# Exploring a nanobody's interface with a WGR domain-containing protein

The target is a bacterial WGR domain-containing protein, or possibly one domain of it: MARVHVIDSVFKEYPSKWKLCFQWCLYDYENGKSDKGFRFIWKTPEGKLQAARGQARIPDIDAIHELTEQAKKAGWAYKGDEKTI

The starting binder is a 117-residue nanobody: QVQLVESGGGLVQAGGSLRLSCAASGIDVSNYNMAWYRQDPGKQRALVARIMLFNIIYYDDSVKGRFTISRDNAKNTVHLQMNSLKPEDTAVYYCNASDPDELPSYWGQGTQVTVSS

Structure prediction before any mutation:
Amino acid sequence: MARVHVIDSVFKEYPSKWKLCFQWCLYDYENGKSDKGFRFIWKTPEGKLQAARGQARIPDIDAIHELTEQAKKAGWAYKGDEKTI
Amino acid sequence: QVQLVESGGGLVQAGGSLRLSCAASGIDVSNYNMAWYRQDPGKQRALVARIMLFNIIYYDDSVKGRFTISRDNAKNTVHLQMNSLKPEDTAVYYCNASDPDELPSYWGQGTQVTVSS
Repeated sequence: MARVHVIDSVFKEYPSKWKLCFQWCLYDYENGKSDKGFRFIWKTPEGKLQAARGQARIPDIDAIHELTEQAKKAGWAYKGDEKTI
Repeated sequence: QVQLVESGGGLVQAGGSLRLSCAASGIDVSNYNMAWYRQDPGKQRALVARIMLFNIIYYDDSVKGRFTISRDNAKNTVHLQMNSLKPEDTAVYYCNASDPDELPSYWGQGTQVTVSS
């Protein structure tokens, strides 16, 4: 199990007040290794991250485009390794 | 309540150096993603350099190797060391603080940098 630290985040707020977040994260693994990567995750209207065990259902493709454009403007120029698991 | 105050701008000859400072109050710079943006007339602000949590640093390609962003936690300040300045670096420079958890971000009022040929 990896501990996840958020480096940076961009989001889109829906009328329901749920936020679809796109996050740049640092994953700390128990073996002393770490890796950086990106994830989509929901934030509740109360501001809590909704854990879905790495799964976030995204209702529209335009949200992905909008969020990835925001990330590029924020300087997210990281290229990570392929998944190890 | 949160204030970011930039200083260190001015007029300098091409090839010269300037050191911009951003003094923060109301936040702890060690907990924020801190950045310098520039604004040209009629354009949106563009990211120049960013020092993020875990000391992850980004530079725009146009300044890499010439500019250095750093954080001084004891003085609660962020700096941009600008070396080998070019006329193209002329702009208003803004300090920005953003929280990775999407809390409100904060902006300074900007400092003018003018590089003469």

All structures and outcomes here come from computation, not measurement. Residues are numbered sequentially along each chain, not by an antibody scheme.

At the start, the binder's CDR2 residues Met52, Phe54 and Ile56 cover a largely hydrophobic patch around target Ile7, Trp24 and Leu26. Binder Asn33 and Arg50 engage target Asp8, while CDR3 reaches target Ser9, Phe11 and Lys43.

## Variant 1

Are N33H, R50K and Y58W predicted to weaken or strengthen the binder's grip?

Result: They weaken it. In the starting design, Asn33 hydrogen-bonds to target Asp8 and the Ile7 backbone, Arg50 links target Asp8 to the Ala74 backbone, and Tyr58 rests on target Gly75. The variant cannot be placed reliably, so which contacts suffer is unknown.

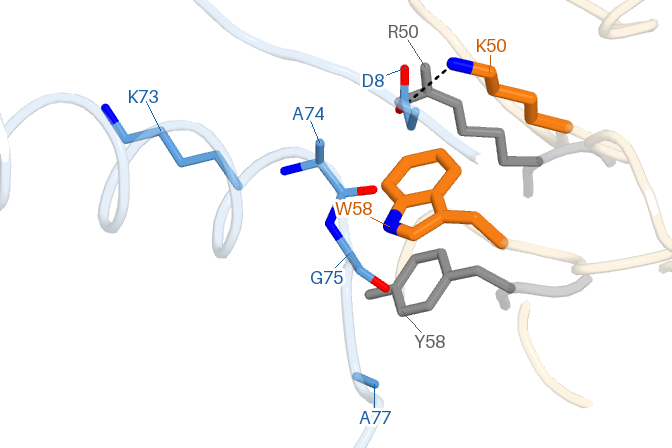
Y58W and R50K near target Asp8, Ala74 and Gly75, with old side chains gray, new ones orange and target residues blue. Here and below, any dashes link polar atoms that lie close in one sampled model; the text counts only contacts that most of the models share.

## Variant 2

What is the predicted binding outcome of D101Y with L103D?

Result: An improvement, and both mutations are carried forward. Binder Asp101 offers only a backbone hydrogen bond to target Lys43, whereas Tyr101 lies against target Val6 and Leu49 and hydrogen-bonds to the Val6 backbone. Binder Leu103 has no lasting contact, but Asp103 meets target Phe11 and pairs its negative charge with Lys19.

Binder Pro100 also gains packing on target Ile7 and Asp8, while binder Glu102 loses its contacts. The exchange appears worthwhile, though neither mutation can be credited alone.

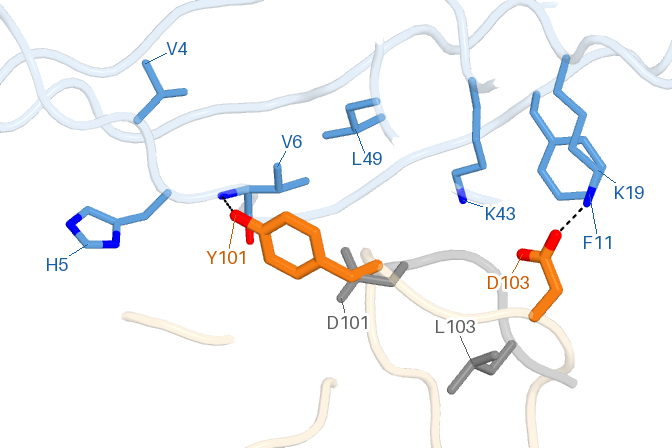
D101Y and L103D beside target Val6, Phe11, Lys19, Lys43 and Leu49.

## Variant 3

If the binder carried N33I, I57K and D103S, would its modelled binding get stronger?

Result: No, it would weaken sharply. No dependable pose emerges. Isoleucine cannot reproduce the side-chain hydrogen bonds of binder Asn33, and serine at 103 lacks the charge to pair with target Lys19, so both are plausible costs. Binder Ile57 has no stable contact to lose.

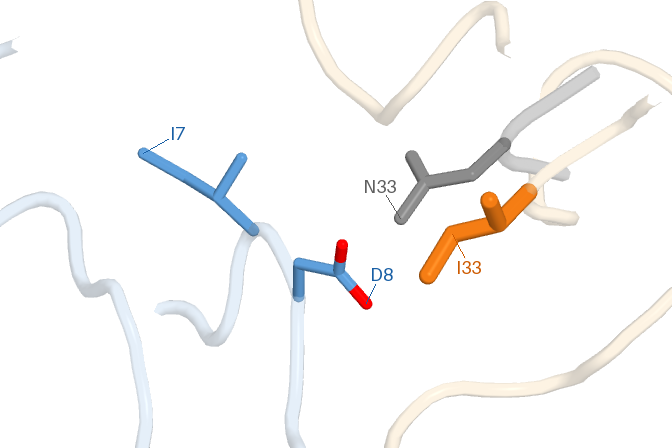
N33I beside target Ile7 and Asp8.

## Variant 4

Is predicted binding lost with F54W and P100K?

Result: Yes, it declines. Binder Phe54 sits against target His5, Ile7 and Leu26, and binder Pro100 lies along target Val6 to Asp8. A larger ring or a flexible, charged lysine may fit these surfaces poorly, but the variant's placement is too uncertain to tell.

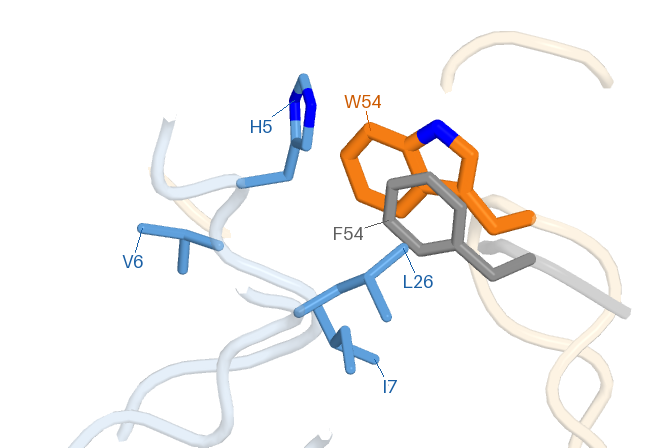
F54W among target His5, Ile7 and Leu26.

## Variant 5

True or false: the variant with N33S and F54Y is expected to outperform the best design so far.

Result: False, it is expected to underperform. Serine shortens the binder side chain facing target Ile7 and Asp8, and tyrosine adds a hydroxyl near target His5 and Leu26. Without a trustworthy pose, the contacts cannot explain the decline.

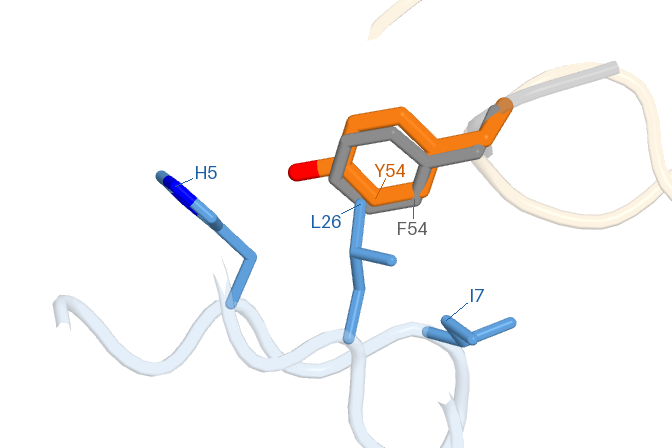
F54Y near target His5, Ile7 and Leu26.

## Variant 6

Do I56V, E102T and P104D weaken computed binding?

Result: No, they strengthen it, and all three are kept. Binder Val56 retains isoleucine's packing on target Ile7 and Trp24 but no longer reaches Lys36, and binder Met52 gains contact with target Asp8. Binder positions 102 and 104 make no consistent contact before or after, so the gain has no clear explanation at the interface.

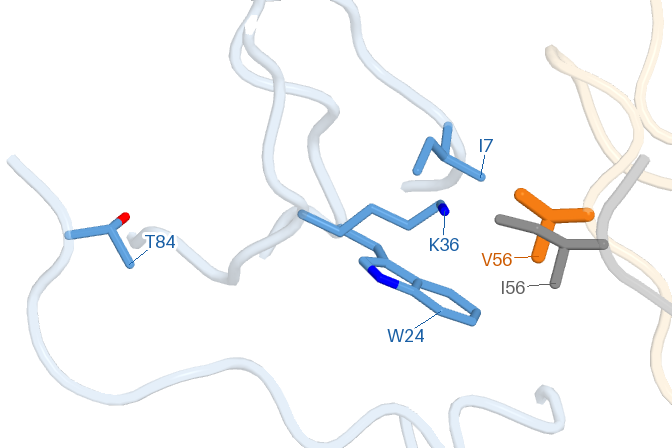
I56V beside target Ile7, Trp24 and Lys36.

## Variant 7

Do N33S and Y58G loosen or tighten the predicted grip?

Result: They tighten it, making this the best design so far. Binder Ser33 keeps the hydrogen bond to target Asp8 but gives up the one to the Ile7 backbone. Binder Leu53 now packs against that isoleucine and bonds to it backbone to backbone, while binder Pro100 loses touch with it.

Binder Gly58 only grazes target Gly75, where tyrosine had rested, and binder Arg50 gains packing on target Ala74. The smaller residues may together let CDR2 settle against the target strand. N33S also appears in the weaker variant 5, so its companions seem to matter.

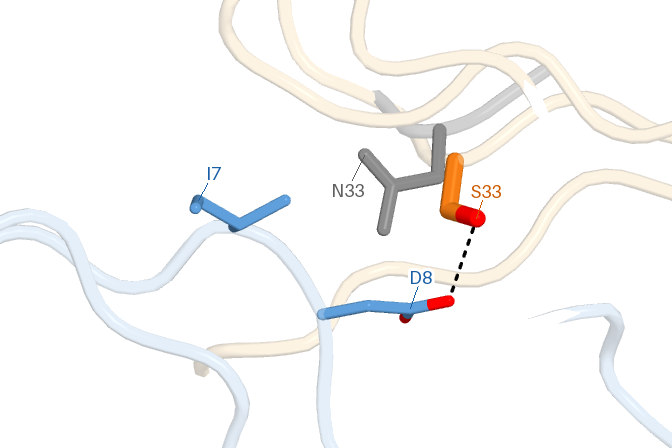
N33S beside target Ile7 and Asp8.

## Variant 8

What happens to modelled binding with R50G, G58T and Y101L?

Result: A large reduction. Removing binder Arg50 erases its salt bridge to target Asp8 and its contacts with target Ala74. Binder Leu101 keeps a backbone bond to target Lys43 but loses tyrosine's hold on target Val6. The hydrogen bonds from binder Ser33 and Leu53 also vanish. Binder Thr58 gains a bond to the target Gly75 backbone, apparently too little to compensate.

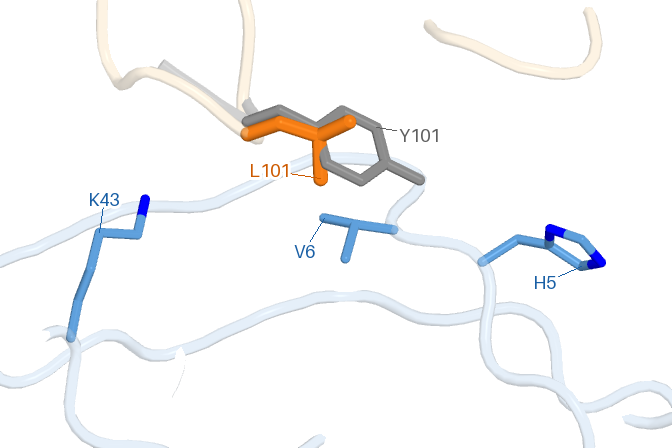
Y101L near target His5, Val6 and Lys43.

## Variant 9

Would S33T, R50F and L53M make predicted binding stronger?

Result: No, it would be much weaker. Phenylalanine cannot replace the salt bridge from binder Arg50 to target Asp8, and the other mutations alter residues bonded to target Asp8 and Ile7. Disruption of this cluster is plausible, though the new pose is unreliable.

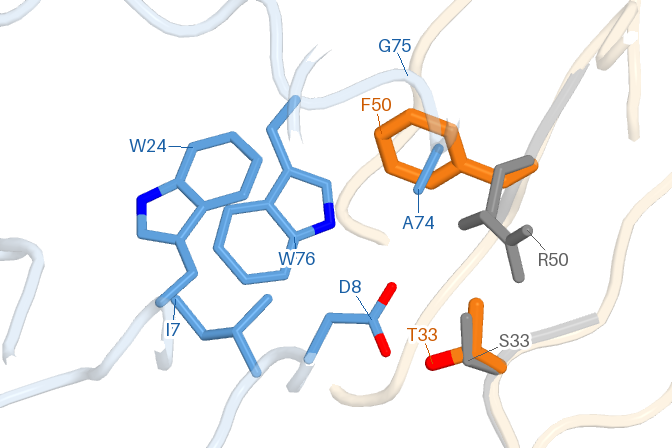
R50F and S33T, with the variant laid onto the earlier design's pose, near target Ile7, Asp8 and Ala74.

## Variant 10

Does computed binding suffer with L53G and G58H?

Result: Yes, it falls steeply, and the binder adopts a different pose. Binder Gly53 merely brushes target His5, losing leucine's packing and backbone bond at target Ile7. Binder His58 lies against target Ile7 and Trp24 and hydrogen-bonds to Lys36, where glycine only skimmed target Gly75. These new contacts seem a poor substitute for the earlier arrangement.

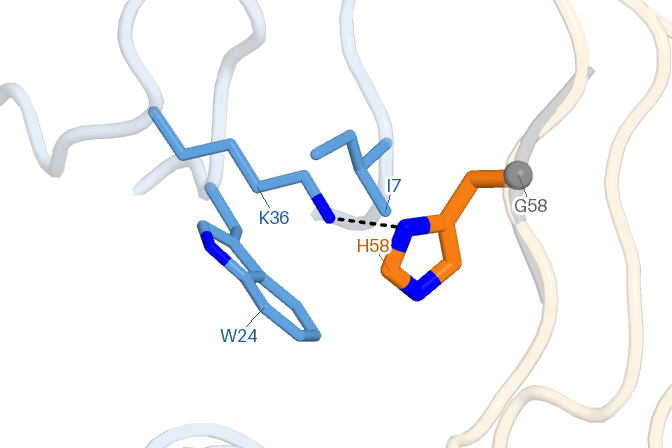
G58H, with the old binder laid onto the new pose, near target Ile7, Trp24 and Lys36.

## Variant 11

True or false: F54Y with D103L would beat the best design so far in predicted binding.

Result: False, the two would roughly tie, and neither mutation is kept. Binder Tyr54 gains a hydrogen bond to target His5 but loses packing on Ile7. Binder Leu103 stays against target Phe11 and replaces aspartate's salt bridges to Lys19 and Lys43 with packing. Binder Pro100 picks up contact with target Ile7 and trades packing on Ser9 for a backbone bond. Gains and losses may cancel.

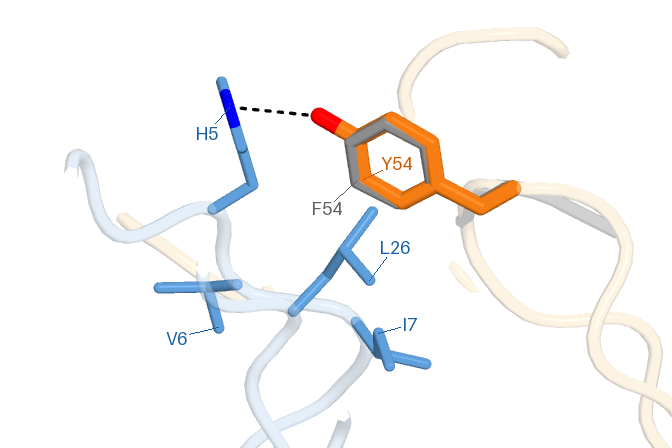
F54Y among target His5, Val6, Ile7 and Leu26.

## Variant 12

Do S33A and L53V weaken modelled binding?

Result: Yes, greatly. Binder Ala33 lacks serine's hydroxyl and loses the hydrogen bond to target Asp8, while binder Pro100 slips off target Ser9. Binder Val53 preserves leucine's backbone bond and packing at target Ile7. This points toward the missing hydroxyl, although a cost from valine cannot be excluded.

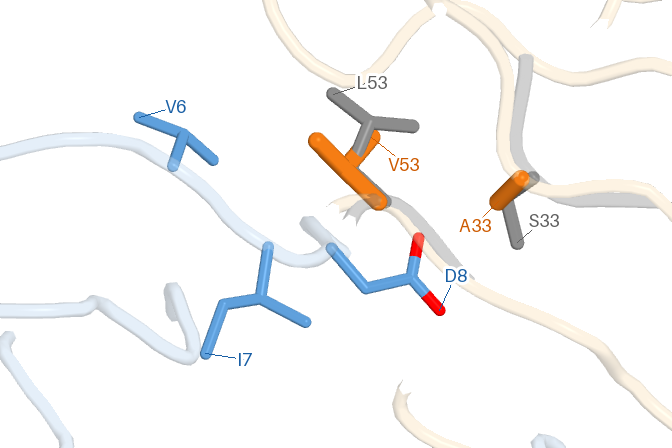
L53V and S33A beside target Val6, Ile7 and Asp8.

## Variant 13

Are N55D, G58Y and D103L expected to weaken or strengthen the grip?

Result: They weaken it. Binder Tyr58 restores packing on target Gly75, and binder Leu103 keeps target Phe11 but loses both lysine partners. Binder position 55 has no settled contact either way. Since D103L is also part of the tie in variant 11, the missing salt bridges may not be the whole explanation.

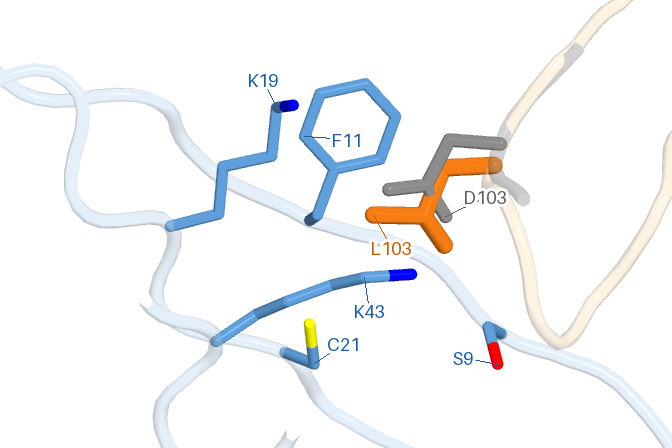
D103L near target Phe11, Lys19 and Lys43.

## Variant 14

What is the computed effect on binding of L53W with V56T?

Result: A large reduction, with no convincing pose. Binder Leu53 and Val56 both lean on target Ile7, and Val56 also meets target Trp24. Tryptophan may crowd this patch, while threonine puts a polar hydroxyl where a methyl group was.

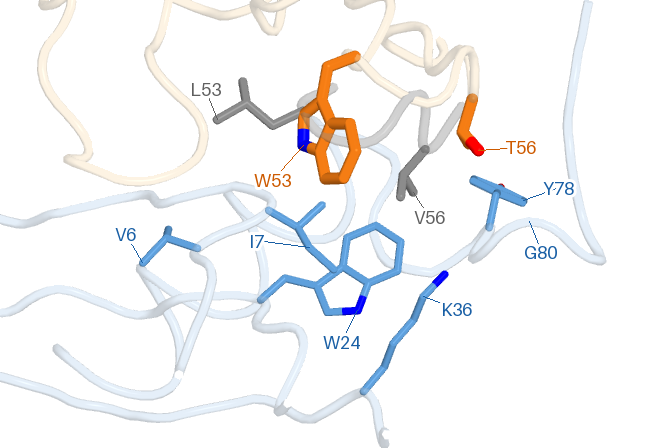
V56T and L53W near target Val6, Ile7 and Trp24.

## Variant 15

If the binder carried R50K and D103T, would predicted binding improve?

Result: No, it would drop substantially. Binder Lys50 keeps the salt bridge to target Asp8 but loses arginine's hydrogen bond and packing at target Ala74. Binder Thr103 stays on target Phe11, with a hydrogen bond to Lys19 replacing the salt bridges. Charge alone may not replace arginine's branched hydrogen-bonding tip, though either mutation could contribute.

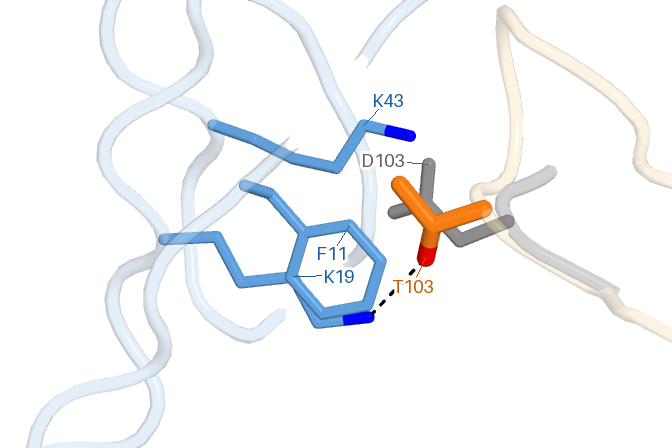
D103T beside target Phe11, Lys19 and Lys43.

## Variant 16

Is modelled binding lost with L53V, G58D and Y101R?

Result: Yes, it declines markedly. The mutations shorten the binder side chain on target Ile7, add a charge near target Gly75 and replace the ring on target Val6 with another charge. The resulting pose is too uncertain to separate their effects.

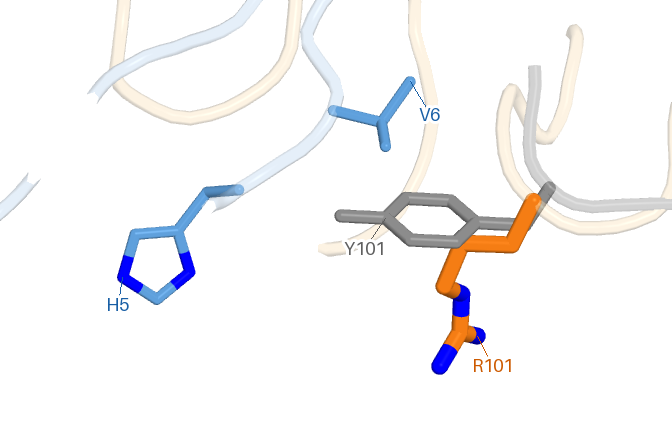
Y101R beside target His5 and Val6.

## Which design comes out best?

Variant 7 is the overall best, carrying N33S, I56V, Y58G, D101Y, E102T, L103D and P104D. Its predicted binding is far better than the starting design's, and its interface is modelled with moderate confidence.

Its sequence is: QVQLVESGGGLVQAGGSLRLSCAASGIDVSNYSMAWYRQDPGKQRALVARIMLFNVIGYDDSVKGRFTISRDNAKNTVHLQMNSLKPEDTAVYYCNASDPYTDDSYWGQGTQVTVSS

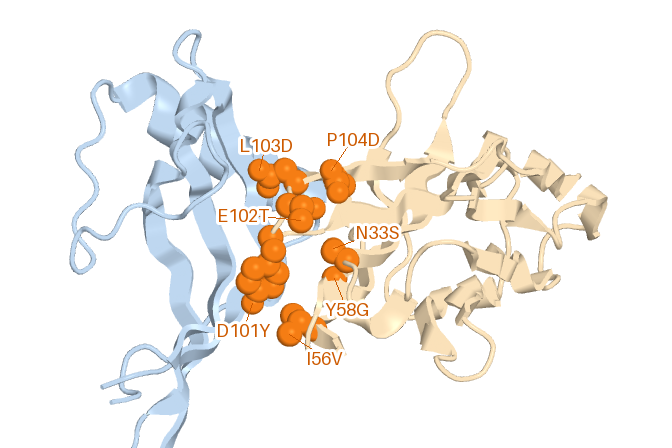
The whole final complex, with the target pale blue, the binder pale orange and side chains that differ from the start as orange spheres.

## What does this target want from a binder?

The predictions favor an interface centered on the target strand from Val6 to Asp8. Target Asp8 is best served here by a small hydrogen-bonding serine at binder position 33 and an arginine at 50, which also reaches target Ala74. Around target Ile7, they favor the binder's hydrophobic Met52, Leu53, Phe54 and Val56, with a backbone bond from Leu53 and glycine nearby at 58.

In CDR3, they favor tyrosine at 101 against target Val6. Aspartate at 103 suits target Lys19 and Lys43, although leucine ties when paired with F54Y.

The predictions discourage replacing binder Arg50, Leu53 or Tyr101, putting a nonpolar side chain at 33, or introducing tryptophan at 53 or 54. Because every variant combines mutations, these preferences are inferred from combinations.